# Swaps in a minibinder against a VOC domain protein

A tryptophan in a proline-rich loop marked the site on this target, a VOC domain-containing protein from Actinomycetota. All structures and binding verdicts here were computed, and none was checked by experiment.

Target sequence: MIVAGVVLDSPDASELAAFYQRLLGWNVVQDEPDWVKLENPAGGPGLSFQTESRYQRPVWPAGPGDPQMSVHLDIHVTDLDQAGLHAEKAGATKADFQPQEDVRVYLDPAGHPFCLFL

Starting minibinder, 69 residues: RRRYERVDRDDVDRLPPELLAAVRRAEAEAERQGWTLDYQTVFFIPDARGRPMVLLWKGRLNYFALRIN

In silico complex, binder last:
């Protein structure tokens, strides 16, 4: 068995896929009205984006009753400041809550939290 | 101006009584829900509506949160 990819839900698959194209520089290999897949150039799992009509934006940090994230991406970088500026230019929002010095938490345009780490 | 306060777990017993009670309630509820109390840090942070929460933080986005009131 091989993990072919991770799928992220969004209100707009094309919009979210375009963000990750800008962030990661990965190529689109599937492009359908409600589905986009980016190929991992290193040969590992790809990223796919699926339109969910009932999508609820996650809350970070989530309290009781909030829509909680259930998965997040960890993205290895060599310079947190430079990568953070790149992520913001791509369309990410830096989270107000930053609990760790060697990790920075961002939100993608659909509200998925993700981490940049050294 | 910070939107949250950080307290290392080793310092929790030095908190004012009201904040210590909030931590103890969060621990009790976390255990009731099957969350293991191997956290390293406590945060006091507003939720999305500005209501105060306590977070028991294990790192790498692993936490338990409870509203303080």
């Amino acid at each position: 068995m091989i993990v072919a990819g991770v799928v992220l839900d969004s209100p707009d698959a094309s919009e979210l896929a375009a963000f990750y194209q800008r962030l990661l520089g990965w190529n689109v290999v599937q492009d359908e009205p409600d589905w986009v897949k980016l190929e991992n150039p290193a040969g590992g799992p790809g990223l796919s984006f699926q339109t969910e009509s009932r999508y609820q934006r996650p809350v970070w940090p989530a309290g009781p009753g909030d829509p909680q994230m259930s998965v997040h991406l960890d993205i290895h970088v060599t310079d947190l400041d430079q990568a953070g500026l790149h992520a913001e230019k791509a369309g990410a929002t830096k989270a107000d809550f930053q609990p760790q010095e060697d990790v920075r938490v961002y939100l993608d345009p659909a509200g998925h939290p993700f981490c940049l780490f050294l | 101006r910070r939107r949250y306060e950080r307290v290392d777990r080793d310092d929790v017993d030095r908190l004012p009584p009201e904040l210590l009670a909030a931590v103890r309630r969060a621990e009790a509820e976390a255990e009731r829900q099957g969350w293991t109390l191997d956290y390293q840090t406590v945060f006091f942070i507003p939720d999305a509506r500005g209501r105060p929460m306590v977070l028991l933080w294990k790192g790498r986005l692993n936490y338990f949160a409870l509203r303080i009131n």

In the starting model, the binder's L61 sat against that tryptophan, W60, and the target's M69, H72 and C115. The binder's strand residues F43, I45, L55 and W57 together covered the target's W60, P61, F97 and P99. Each mutant was compared with the parent sequence, meaning the best design up to that point.

## 1. R6A and F43W

It seemed that R6A and F43W, when placed in the parent sequence, were inconsequential for predicted binding. Alanine in the first strand gave up R6's hydrogen bond to the backbone of target P99, while tryptophan in the second covered target F97 and P99 as phenylalanine had. Binder Y4 also lost its hydrogen bond to target Q98. Neither swap was kept.

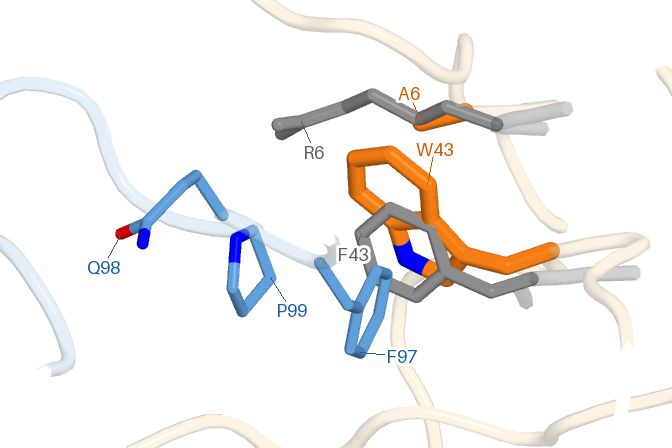
F43W and R6A near target F97, Q98 and P99, with old side chains gray, new ones orange and target residues blue. Each close-up shows one of several predicted models, with close polar atoms joined by dashes; only those that persist from model to model count as bonds in the text.

## 2. R3Y and L61T

Looking at R3Y and L61T, the predicted binding verdict was neutral. Tyrosine removed a loop salt bridge to target D96, and the small, polar threonine only grazed target M69 and H72. Binder R60 gained packing and a backbone hydrogen bond with target W60, which may have offset the losses. The parent sequence stayed.

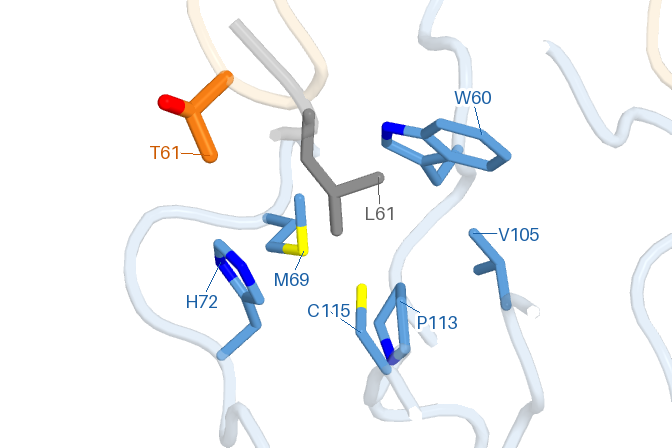
L61T among target W60, M69, H72 and C115.

## 3. L55R and R67Y

Following L55R and R67Y, the complex was predicted to be less stable. L55, in the third strand, had rested on target P61 and F97, while R67, in the fourth, had only brushed target P64. The mutant could not be placed reliably and was dropped. A charge facing nonpolar rings was a plausible cause, though the swaps were not separated.

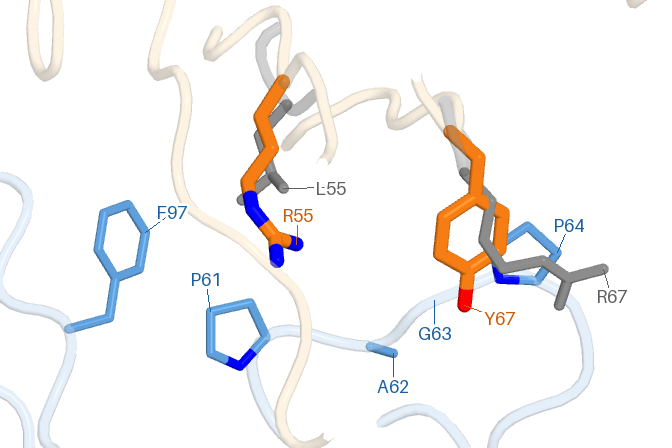
L55R and R67Y near target P61, P64 and F97.

## 4. L61F and L66A

It seemed that L61F and L66A were favorable to predicted binding. Phenylalanine retained target W60, M69 and H72, though not C115, and its ring may have suited the aromatic neighbors. Position 66 still only skimmed target P64, but binder R67 now settled against that proline. Either swap could have supplied the gain, and both entered the parent sequence.

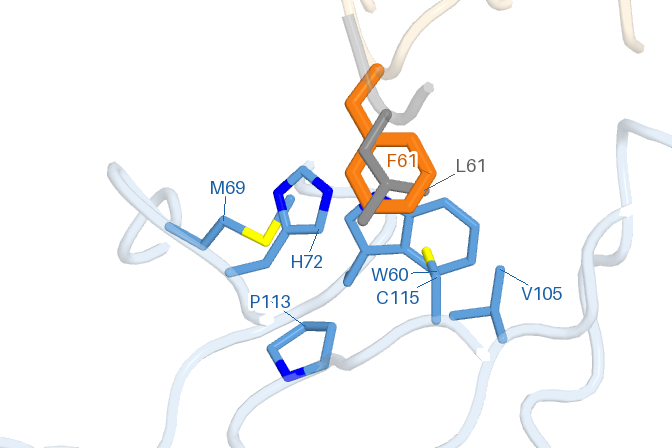
L61F among target W60, M69, H72 and C115.

## 5. A65E and R67F

Looking at A65E and R67F, the computed binding verdict was unfavorable. In the fourth strand, glutamate extended alanine's contact with target G63 to A62 and P64, and phenylalanine took arginine's place on P64. The contacts did not explain the decline, although shielding an unpaired charge from water may have been costly. The swaps were discarded.

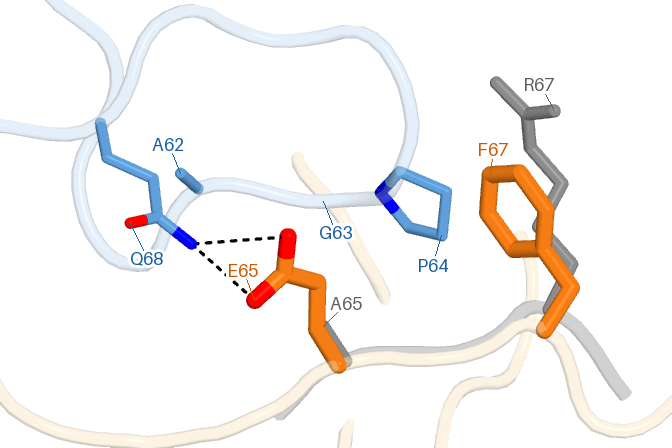
A65E and R67F beside target A62, G63 and P64.

## 6. F43Y and L55E

Following F43Y and L55E, the modelled complex was far less stable. Binder F43 and L55 had shared target F97, with F43 also on P99 and L55 on P61. No trustworthy arrangement emerged for the mutant, which was set aside. The added hydroxyl, the carboxylate or both probably suited this nonpolar patch poorly.

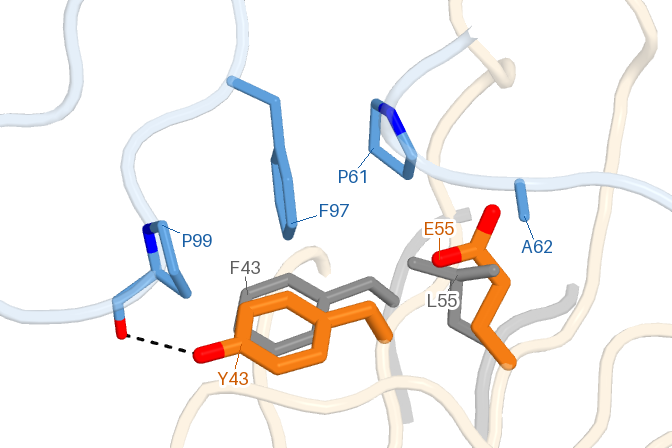
F43Y and L55E near target P61, F97 and P99.

## 7. R1T and M53N

R1T and M53N, when placed in the parent sequence, appeared unfavorable to predicted binding. The terminal R1 had hardly reached target D96, whereas M53 in the third strand had lain against target G63. The shorter, polar asparagine may have failed to replace that packing, but the mutant's position was too uncertain to tell. Neither swap was kept.

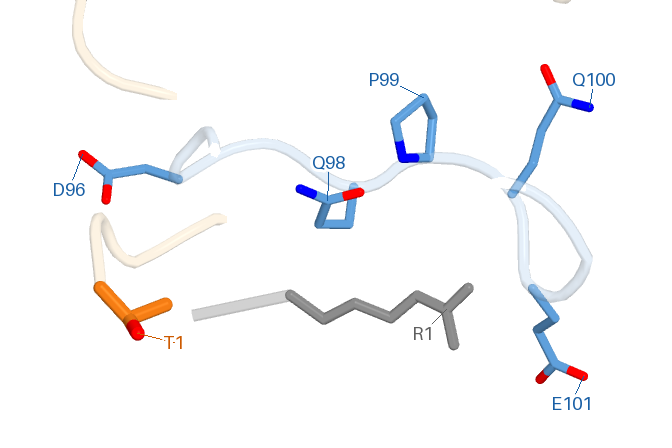
R1T, with the mutant laid onto the earlier design's pose, near target D96, Q98 and P99.

## 8. R2L and I45V

For R2L and I45V, the predicted binding verdict was neutral. Leucine lost R2's faint contact with target D96. Valine, a carbon smaller than isoleucine, still reached target P61 from the second strand but no longer met F97, while binder Y4 gained packing on target Q98. The parent sequence was unchanged.

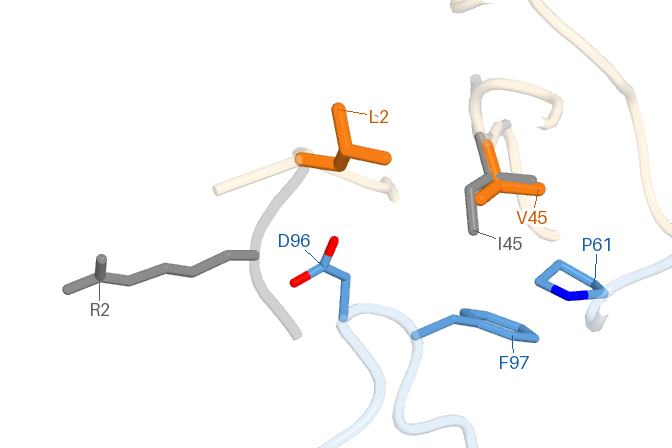
I45V and R2L near target P61, D96 and F97.

## 9. G59R and A65P

Following G59R and A65P, the complex was predicted to be more stable. Proline lay along target A62, G63 and P64, where alanine had met only G63. Glutamate had reached the same residues in mutant 5, so a compact, uncharged ring may have been the better match.

Arginine lightly touched target Q100, where glycine had made no lasting contact. Binder W57 and R60 also engaged Q100, although W57 left target F97. The swaps were carried forward together, their separate effects unknown.

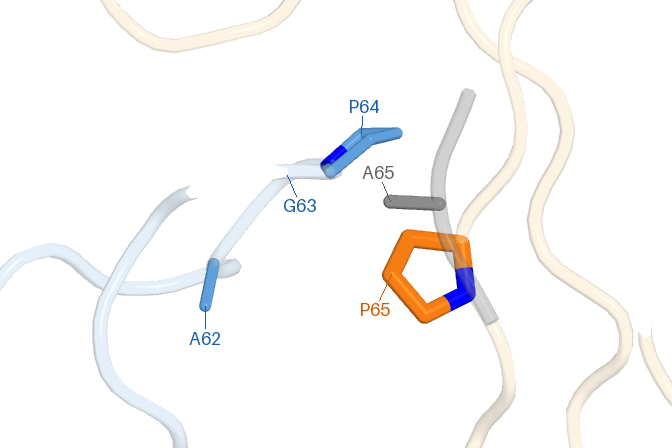
A65P against target A62, G63 and P64.

## 10. I45M and R49G

It seemed that I45M and R49G were favorable to modelled binding. Isoleucine had by then been touching only target F97, and the longer, flexible methionine spanned P61 and F97. Loop position 49 held no lasting target contact before or after. The added reach was a plausible explanation, but an effect of glycine on the loop could not be excluded. Both joined the parent sequence.

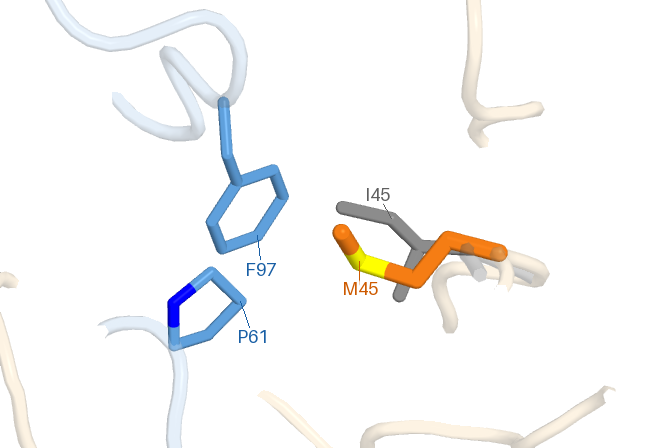
I45M beside target P61 and F97.

## 11. F61S

Looking at F61S, the predicted binding verdict was strongly unfavorable. In this parent sequence, F61 had nestled among target W60, H72, V105, P113 and C115, whereas serine only grazed M69 and H72. The lone swap probably left a largely nonpolar pocket empty, and it was rejected. Threonine had been tolerated in mutant 2, but it had replaced leucine in a different background, with possible help from binder R60.

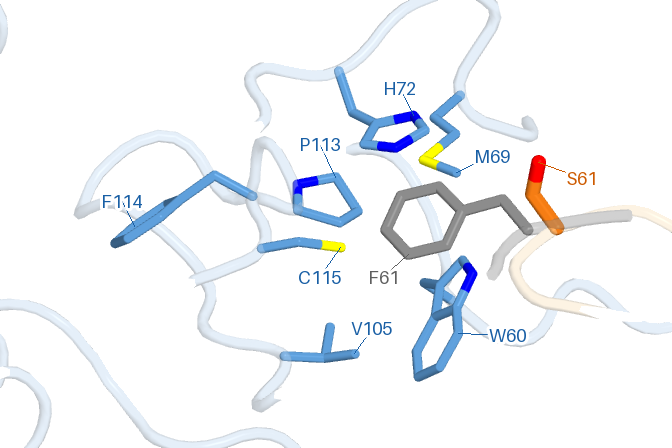
F61S among target W60, H72, V105, P113 and C115.

## 12. R60E

Following R60E, the computed complex was less stable. The loop arginine had formed a salt bridge with target D74, leaned on V103 and made a backbone hydrogen bond to Q100. Glutamate exchanged these for contacts with target W60, and binder F61 slipped off target V105 and C115. Repulsion from D74 may have displaced the loop. R60 stayed.

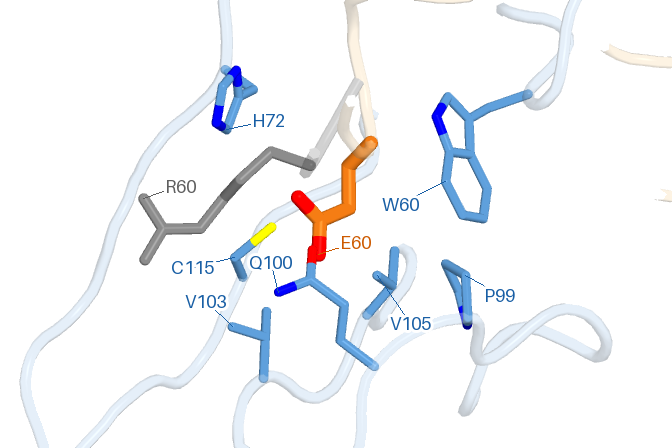
R60E near target W60, Q100, V103 and V105.

## 13. Y63M

Y63M, when placed in the parent sequence, appeared favorable to predicted binding. Tyrosine in the fourth strand had rested on target P61 and hydrogen-bonded to the backbone of A62. Methionine instead lay against target W60 and F97, and binder M53 gained target P64. Flexible packing against the aromatic rings apparently outweighed the lost hydrogen bond. The swap was carried forward.

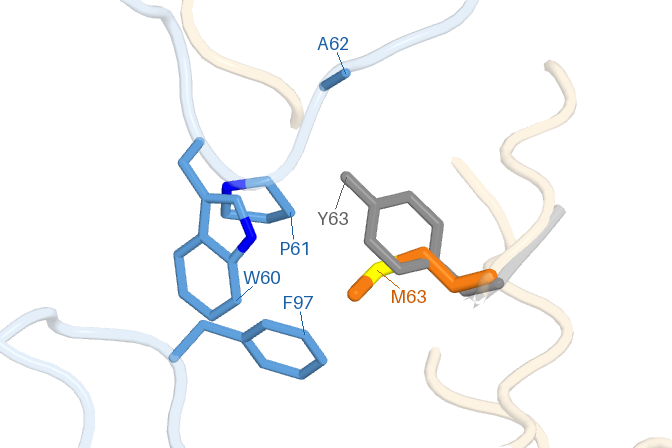
Y63M among target W60, P61, A62 and F97.

## 14. R2H and F43R

Looking at R2H and F43R, the computed binding verdict was strongly unfavorable. R2 had leaned on target D96, and F43 had covered target F97 and P99. The mutant had no dependable placement and was dropped. Since tryptophan had been tolerated at 43, trading an aromatic ring for a charge was a likely problem, though R2H may have contributed.

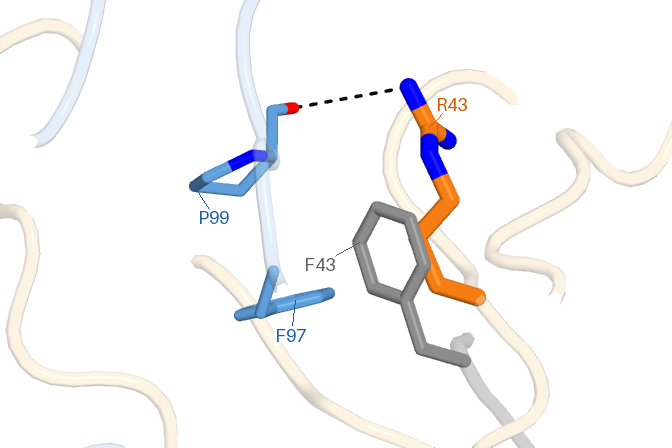
F43R beside target F97 and P99.

## 15. R2D and L55W

Following R2D and L55W, the complex was predicted to be far less stable. Aspartate lost contact with target D96, as might be expected of like charges. Tryptophan kept target P61 but left F97 for A62 and G63, and binder M53, P65 and R67 each lost some contact with that target loop. Its bulk may have disturbed the fit. Neither swap was kept.

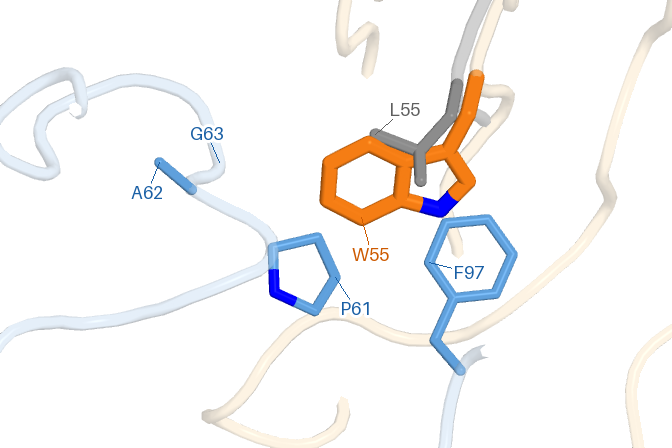
L55W near target P61, A62, G63 and F97.

## 16. L55W and A66F

It seemed that L55W and A66F were strongly unfavorable to predicted binding. Tryptophan again traded target F97 for A62 and G63, and binder M53 again lost G63. Phenylalanine gave up alanine's slight touch on target P64. The same shift with a different partner swap pointed toward L55W, although it was never tried alone. The parent sequence stayed.

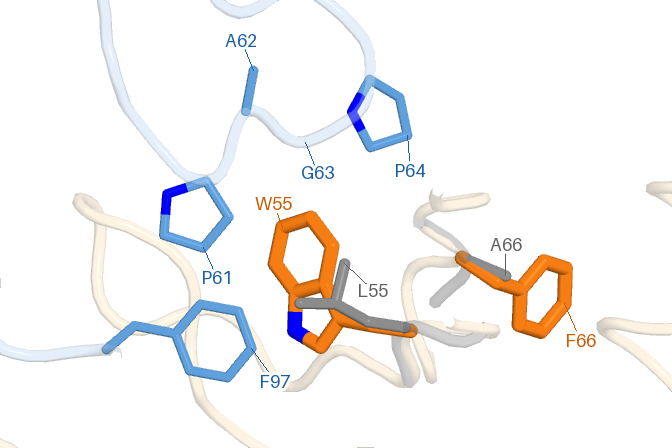
L55W and A66F near target P61, G63, P64 and F97.

## The best design and what the predictions favored

The best design carried I45M, R49G, G59R, L61F, Y63M, A65P and L66A. Its predicted binding was far better than that of the start, and its interface was modelled with confidence.

Final sequence: RRRYERVDRDDVDRLPPELLAAVRRAEAEAERQGWTLDYQTVFFMPDAGGRPMVLLWKRRFNMFPARIN

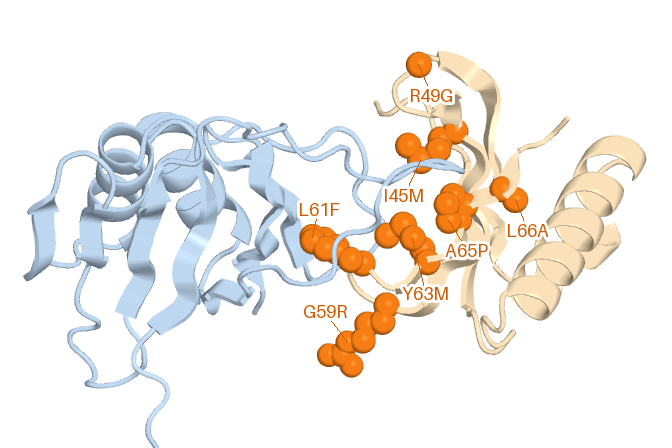
The whole final complex, with the target pale blue, the binder pale orange and the side chains that differ from the start as orange spheres.

The predictions favored a nonpolar strand face over target W60, P61, F97 and P99. On the binder, this meant an aromatic ring at 43, leucine at 55 and methionine at 45 and 63, with only the methionine at 63 tested alone. In the binder's loop, single swaps supported phenylalanine at 61, filling the pocket beside target W60 and H72, and arginine at 60, pairing with target D74.

Around that core, the preferred model laid binder M53, P65 and R67 along the target loop from A62 to P64, and binder W57 on target P99 and Q100. Binder Y4 and R6 hydrogen-bonded to the target backbone, though those bonds appeared dispensable in mutant 1.

The predictions disfavored serine at binder position 61 and glutamate at 60. Less certainly, because the swaps came in pairs, they argued against charge at 43 or 55, a bulky ring at 55, a short polar side chain at 53 and an acidic one at 65.